# Designing a minibinder for Bacteriocin-protection, YdeI or OmpD-Associated

The target is the Bacteroidota protein Bacteriocin-protection, YdeI or OmpD-Associated.

Target sequence: MEGYFKDKQIVRQLEKSKGGYFFLIINSETVEQLTRKKQTRLICRLDGKISFQCGLNHYGDGNFFIIISSKNMKAINKNDGDLIYFEISEDPNPLGAEIPETVQILLEQDAVLKEKFDLLTDGKKRSILFQVNKIKDIDKQVIKTIGLINNPNMGRPKKL

Starting binder sequence: MSAERRAELEQAVSVSRRAYELLERLEEEERRTGRVDERAYERVEDVLDSGLSDREKSERLERIVEELERR

Backbone model:
Amino acid sequence: MEGYFKDKQIVRQLEKSKGGYFFLIINSETVEQLTRKKQTRLICRLDGKISFQCGLNHYGDGNFFIIISSKNMKAINKNDGDLIYFEISEDPNPLGAEIPETVQILLEQDAVLKEKFDLLTDGKKRSILFQVNKIKDIDKQVIKTIGLINNPNMGRPKKL
Amino acid sequence: MSAERRAELEQAVSVSRRAYELLERLEEEERRTGRVDERAYERVEDVLDSGLSDREKSERLERIVEELERR
Repeated sequence: MEGYFKDKQIVRQLEKSKGGYFFLIINSETVEQLTRKKQTRLICRLDGKISFQCGLNHYGDGNFFIIISSKNMKAINKNDGDLIYFEISEDPNPLGAEIPETVQILLEQDAVLKEKFDLLTDGKKRSILFQVNKIKDIDKQVIKTIGLINNPNMGRPKKL
Repeated sequence: MSAERRAELEQAVSVSRRAYELLERLEEEERRTGRVDERAYERVEDVLDSGLSDREKSERLERIVEELERR
């Protein structure tokens, strides 16, 4: 399976002046094998126990790193200097949410709206999808989606 | 998803798009005049919340549009 990698590594914690977060090094050779290289969104699994979504950060020597939260470190009962087994795979849903069928149909019906949506940053697309996925009523979902795409910085739907 | 269900969703989405256009028009008039046409908003909402078919909803929305165009 392309875009899948597993290894083991002694986990370290950065100095507080550099963020103080736990991290794992992902070498440049591995990153070059990923579909979008350094921009690839990933799912990381630790010790076969927990998984989380992450991205790649440039380490400063041509290699990259992923951040492990203190919560996740506690969940696997590990600390600075401990050995961690990890697996990374490409995130099949980098937007973090599915596009509802209603929204898919809307964007197919309205080419101007589709173009506006496609020009939005991934962060804005994710924000829109997060908000509209909460709505179950078709009419309200469509109206909210159109409003957010047309006015992404407002974030307020029409009263309906 | 079946072809039948998809066709139903396409009709429902089309009605909703028409309603959005009408709501946008009401909002533009509010900006121009400084007054909120609350009755017109209520009529659109009543159509969308109704148990009418998508065809009937579309016809009702067009009627509202025609009345607003007569000013």

All structures and binding effects described here are computed predictions rather than measurements.

## Helix 1 and the target's helical face

Q: What does M1K + Y20E do to the starting binder?

A: It is expected to reduce affinity, so the starting binder remains the parent sequence. Binder Met1 lies against target Glu101, and Tyr20 in helix 1 covers target Ile143, Ile146 and Gly147. The candidate cannot be placed reliably on the target. A carboxylate probably suits that nonpolar patch poorly, though either replacement could contribute.

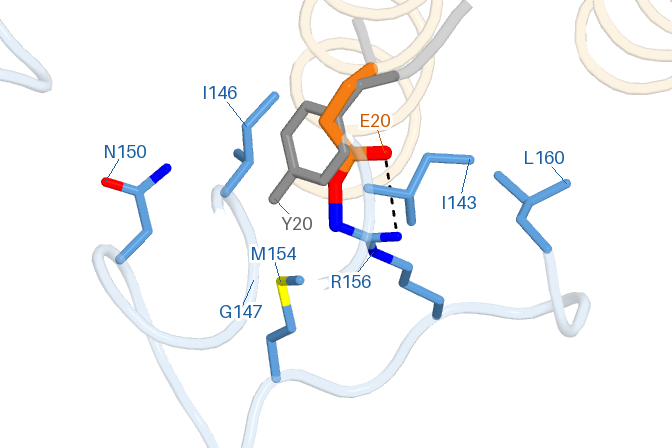
Y20E near target Ile143, Ile146 and Gly147, with the old side chain gray, the new one orange and target residues blue. In every panel, a dashed line is a polar contact in that particular model; the text counts only contacts that most of the models share.

Q: How does L23E, further along helix 1, fare?

A: Predicted affinity is about the same, and Leu23 stays. The leucine touches target Leu160, whereas glutamate finds no lasting partner. Elsewhere, binder Arg17 trades a salt bridge with target Asp110 for a hydrogen bond to Gln109, so gains and losses may cancel.

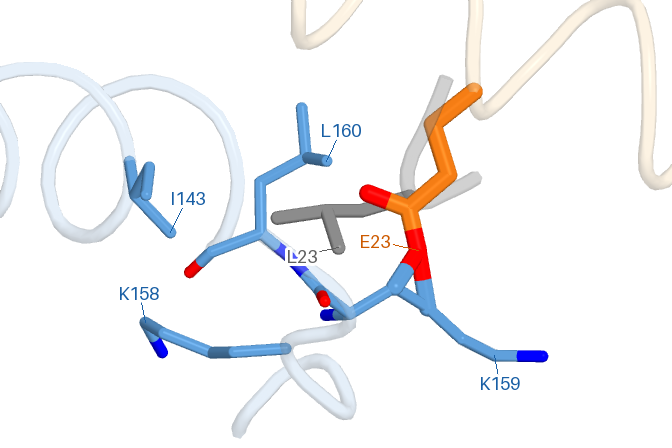
L23E beside target Ile143, Lys158, Lys159 and Leu160.

Q: What follows from removing a helix 1 hydroxyl with S14A?

A: No real change in affinity is expected, and Ser14 is retained. Serine and alanine both only graze target Gln109, suggesting that the hydroxyl contributes little in this setting.

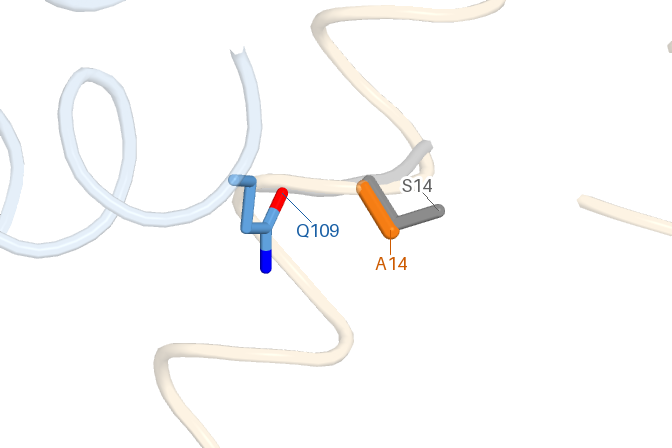
S14A next to target Gln109.

Q: What is the effect of E10W + Y41W, in helices 1 and 2?

A: The pair is expected to enhance affinity greatly, and this candidate becomes the parent sequence. Like the glutamate, Trp10 rests on target Ile105 and makes a backbone hydrogen bond to Gln109, but it also lies against Glu108 and Gln109. Binder Ser14 and Arg17 gain hydrogen bonds to that glutamine too.

The broad indole plausibly covers this part of the target helix better. Neither residue at binder position 41 engages the target consistently here, but the two replacements cannot be separated in this candidate.

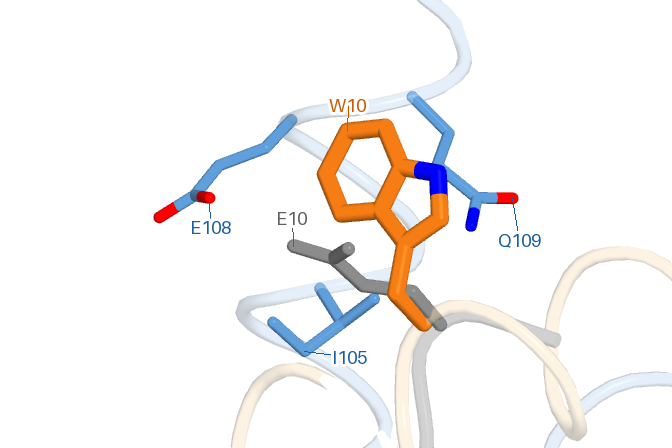
E10W with target Ile105, Glu108 and Gln109.

## The binder's N-terminus and the surface around target Asp139

Q: How does M1F + L48R compare with the new parent sequence?

A: Affinity is expected to hold level, and neither replacement is kept. Phe1 gives up the methionine's contacts with target Glu101 and Ile105. In helix 2, Arg48 forms a salt bridge with target Asp139, which leucine merely touches. Binder Arg6 gains a bridge to target Glu101 while binder Arg17 loses its own to Asp110, which may make an even trade.

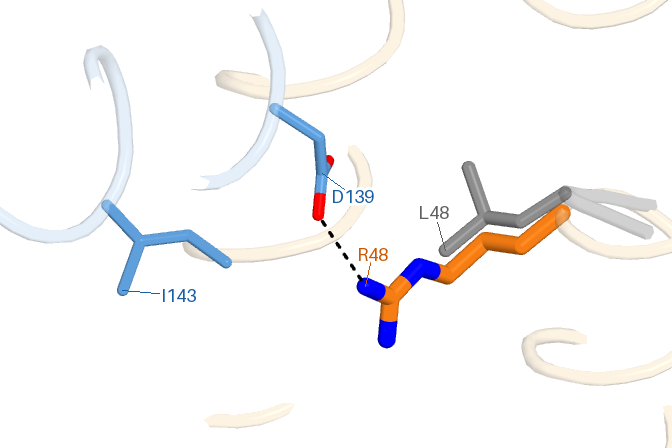
L48R near target Asp139 and Ile143, with the old binder laid onto the new pose.

Q: What happens when V13F + S16V + L23W enlarges side chains along helix 1?

A: This candidate is expected to reduce affinity sharply and is dropped. In the parent sequence, Val13 nestles among target Ile105, Leu106, Gln109 and Val142. Binder Ser16 hydrogen-bonds to target Asp139, and binder Leu23 meets target Leu160. No dependable bound arrangement emerges after the replacements. Crowding is a reasonable guess, but it cannot be traced to one position.

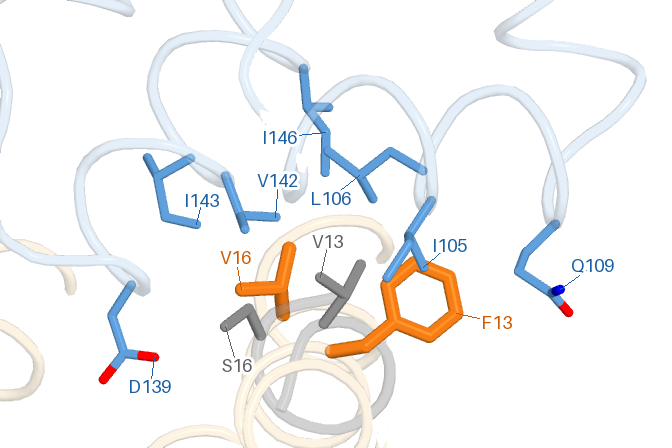
V13F + S16V among target Ile105, Leu106, Asp139 and Val142.

Q: What does M1N do on its own?

A: It is expected to reduce affinity, so Met1 stays. The short, polar asparagine loses the contacts with target Glu101 and Ile105, and binder Arg17 loses its salt bridge to target Asp110. Similar losses accompany M1F + L48R without a net penalty, so they may not be the whole explanation, unless Arg48 compensates there.

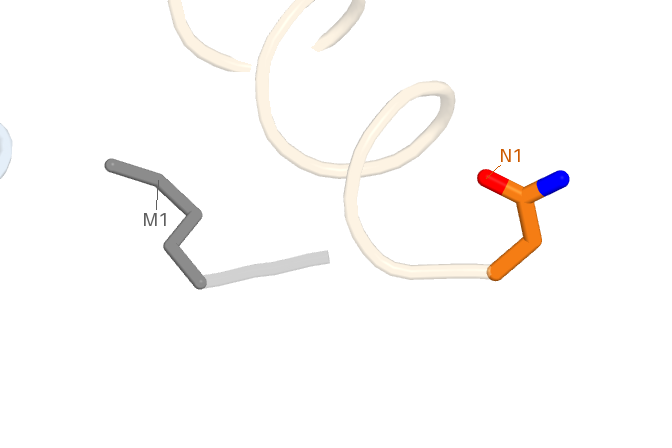
M1N with the old binder laid onto the new pose, and no target residue close enough to draw.

Q: How does A12I + V13A + S16F, in the middle of helix 1, turn out?

A: These replacements are expected to reduce affinity greatly, and none is adopted. Binder Ala12 ordinarily touches target Ile138, while binder Val13 and Ser16 both meet target Val142. The candidate's position on the target is too uncertain to assign new contacts. Ala13 may leave a hollow, or Phe16 may lack room.

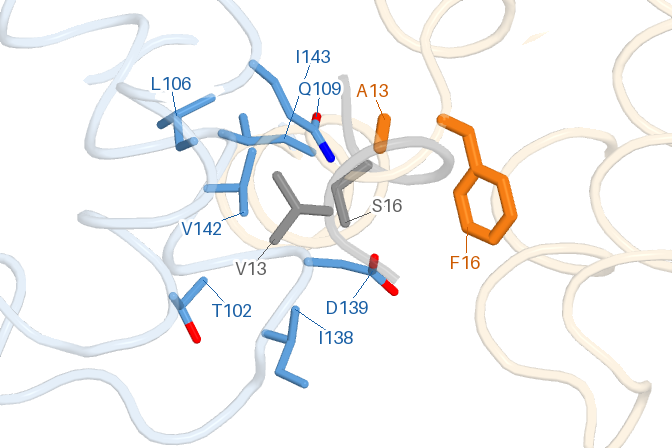
V13A + S16F near target Leu106, Asp139 and Val142, with the candidate laid onto the earlier design's pose.

Q: What about A12I + S14E + Y20L?

A: This combination is expected to reduce affinity by a wide margin, leaving the parent sequence unchanged. Ile12 keeps alanine's contact with target Ile138, but Glu14 loses serine's hydrogen bond to target Gln109. Leu20 reaches target Ile146 and no longer Ile143. Binder Arg17 also loses its bridge to target Asp110, which now has the like-charged binder Glu21 nearby. Thinner nonpolar coverage and poorer polar pairing probably both matter.

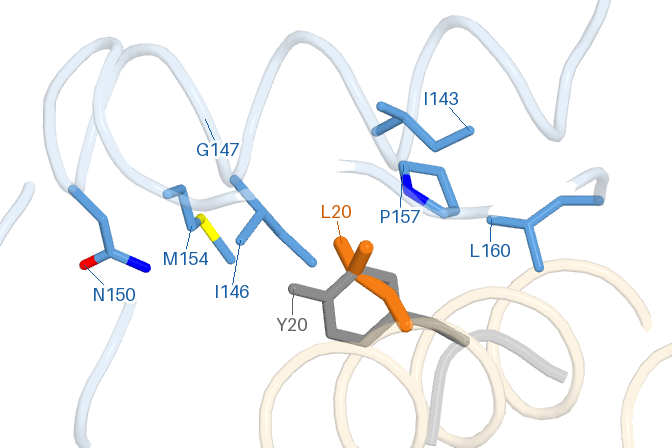
Y20L facing target Ile143, Ile146 and Gly147.

Q: What comes of removing a side chain with S16G?

A: The replacement is expected to enhance affinity greatly and joins the parent sequence. Serine's hydrogen bond to target Asp139 disappears, and glycine only brushes Asp139, Val142 and Ile143. However, binder Tyr20 now touches target Gly147 and hydrogen-bonds to Asn150, while binder Asp49 forms a salt bridge with target Lys140.

Glycine usually costs helix stability, but here it may let the helices settle together more favorably. That reading also fits the poor showing of the candidates carrying Val16 or Phe16.

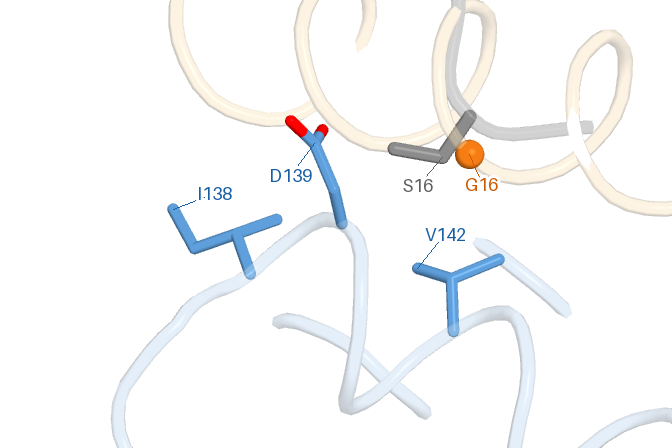
S16G opposite target Ile138, Asp139 and Val142.

## The patch around target Ile105

Q: How does L9A, early in helix 1, affect the binder?

A: It is expected to reduce affinity steeply, so Leu9 remains. Leucine presses against target Glu101 and Ile105, which alanine scarcely reaches, and binder Met1 loses its hold on Ile105 as well. The longer nonpolar side chain appears to support this end of the interface.

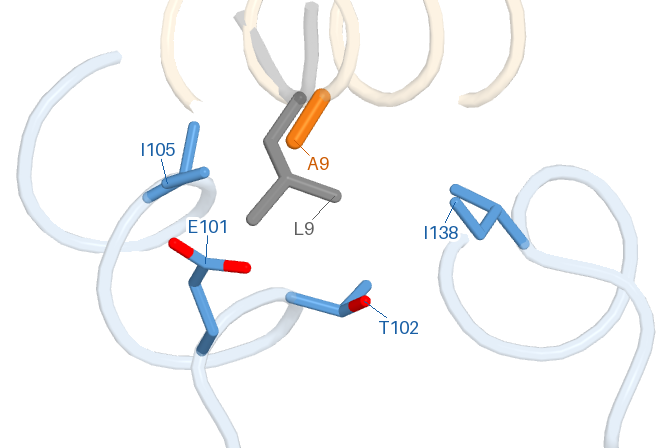
L9A with target Glu101, Thr102, Ile105 and Ile138.

Q: What does W10E, a return to the starting residue, do?

A: The reversal is expected to reduce affinity, and Trp10 is kept. Glutamate still touches target Ile105 but loses both the packing and the backbone hydrogen bond at Gln109. Binder Val13, Ser14 and Arg17 also lose contacts with that glutamine. Because binder Trp41 is unchanged, this candidate shows a contribution from Trp10 itself, perhaps in organizing its neighbors.

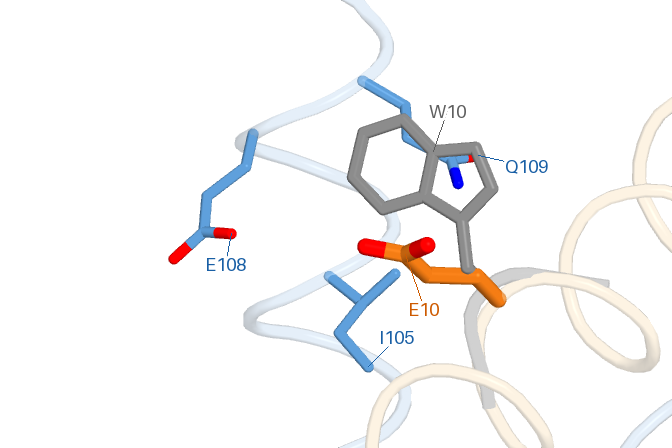
W10E beside target Ile105, Glu108 and Gln109.

Q: Where does V13L + Y20Q + E24W leave the design?

A: It is expected to reduce affinity severely and is set aside. In the parent sequence, Val13 fits among target Thr102, Ile105, Leu106, Gln109 and Val142, and Tyr20 spans target Ile143 to Asn150. Binder Glu24 has no regular partner. The candidate yields no trustworthy complex. Leucine may be too large for the valine's site and glutamine too polar for the tyrosine's, but neither is tested alone.

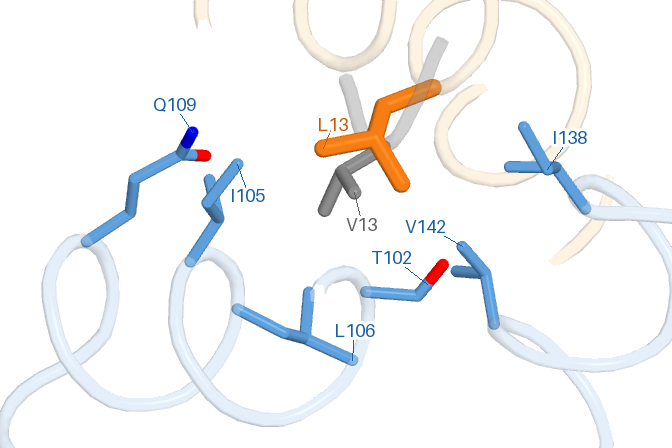
V13L surrounded by target Thr102, Ile105, Leu106 and Val142.

## The target's C-terminal loop

Q: Does reversing a charge late in helix 1 with E27K matter?

A: Expected affinity is essentially unchanged, and the replacement is not carried forward. Neither glutamate nor lysine holds a contact with the target, which probably explains why the sign of the charge makes little difference.

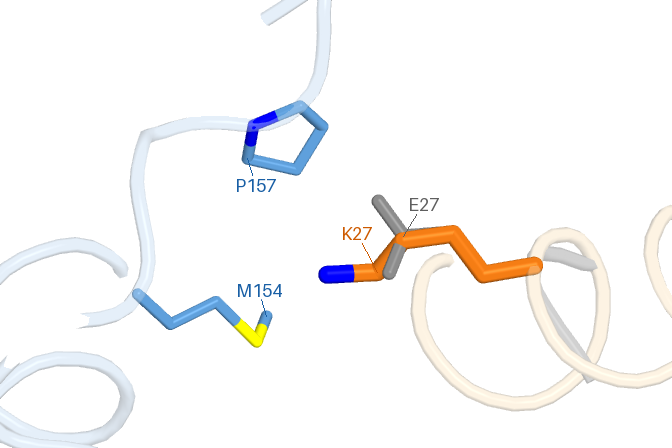
E27K near target Met154 and Pro157, with the old binder laid onto the new pose.

Q: What results from E27F + E30F + E42D?

A: Together they are expected to enhance affinity, and the candidate becomes the parent sequence. None of the original glutamates engages the target consistently. Now Phe27 rests on target Met154, Phe30 meets target Pro157, and Asp42 in helix 2 forms a salt bridge with target Arg156. Binder Tyr20, Val36 and Glu38 also gain contacts with this loop, although Tyr20 gives up its hydrogen bond to target Asn150.

The rings seem to suit the loop's nonpolar side chains and the acid its arginine, but the credit belongs to the set.

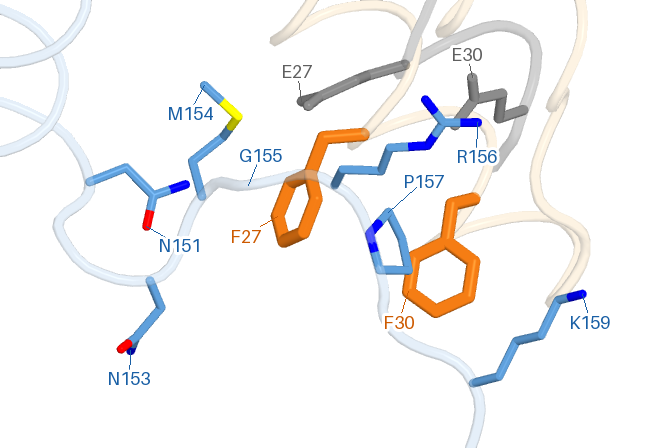
E27F + E30F alongside target Met154, Arg156 and Pro157.

Q: How does R6N + F27M, at opposite ends of helix 1, perform?

A: The pair is expected to reduce affinity and is not retained. Asn6 hydrogen-bonds to target Asn57 but lacks arginine's contact with target Ile105 and its salt bridge to Glu108. Met27 still touches target Met154 and adds Pro157, while binder Glu38 loses its backbone hydrogen bond to target Arg156. Losing Arg6 is a plausible cause, though F27M may share the cost.

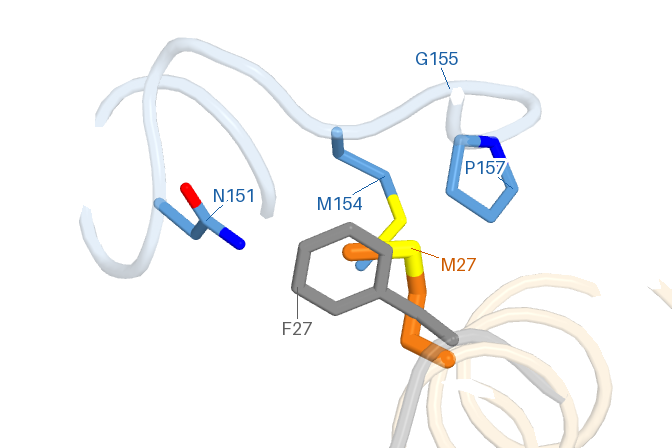
F27M near target Met154, Gly155 and Pro157.

Q: What happens when E38Q neutralizes a charge in helix 2?

A: Affinity is predicted to stay about level, so Glu38 remains. Glutamine preserves the backbone hydrogen bond to target Arg156 and exchanges the salt bridge for a hydrogen bond. It also bonds to the backbone of target Pro157 and touches Lys159. The added contacts may simply offset the lost charge pair.

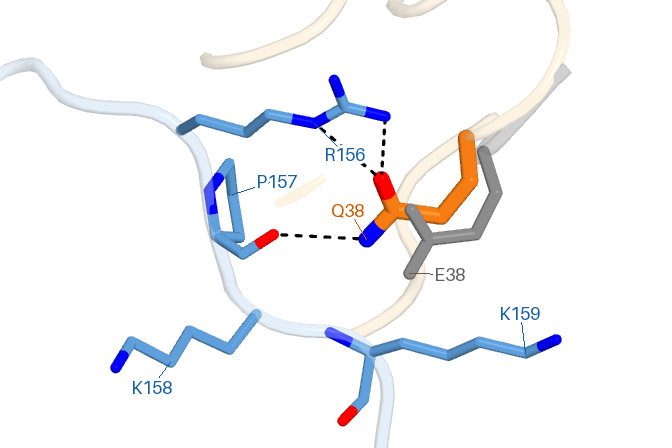
E38Q with target Arg156, Pro157 and Lys159.

## The whole interface

The best design overall carries E10W + S16G + E27F + E30F + Y41W + E42D, which together are expected to enhance affinity greatly over the starting binder.

Final binder sequence: MSAERRAELWQAVSVGRRAYELLERLFEEFRRTGRVDERAWDRVEDVLDSGLSDREKSERLERIVEELERR

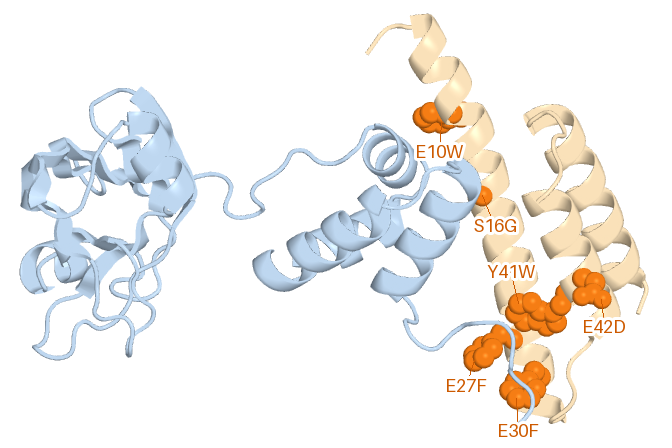
The final complex, with the target pale blue, the binder pale orange and side chains that differ from the start as orange spheres.

The predictions favor a binder whose helix 1 fits closely against the target's helical face. Around target Ile105 and Gln109, that means a substantial aliphatic side chain at binder position 9 and tryptophan at 10. Opposite target Asp139 and Val142, it means glycine at 16. Single replacements support each of these choices. Combined replacements suggest, less directly, keeping a compact valine at 13 and a tyrosine at 20 over target Ile143 and Ile146.

Around this core, the favored design keeps Met1 and pairs its Arg6 and Arg17 with target Glu108 and Asp110. It meets the target's C-terminal loop with aromatic rings at 27 and 30 and an acid at 42, a combination tested only as a group.

The predictions argue against shrinking binder Leu9 to alanine, returning position 10 to glutamate or putting asparagine at 1. They also disfavor combinations that add bulk at 16, resize Val13 or remove the ring at 20. Extra polar contacts alone, as with Gln38, need not improve predicted affinity.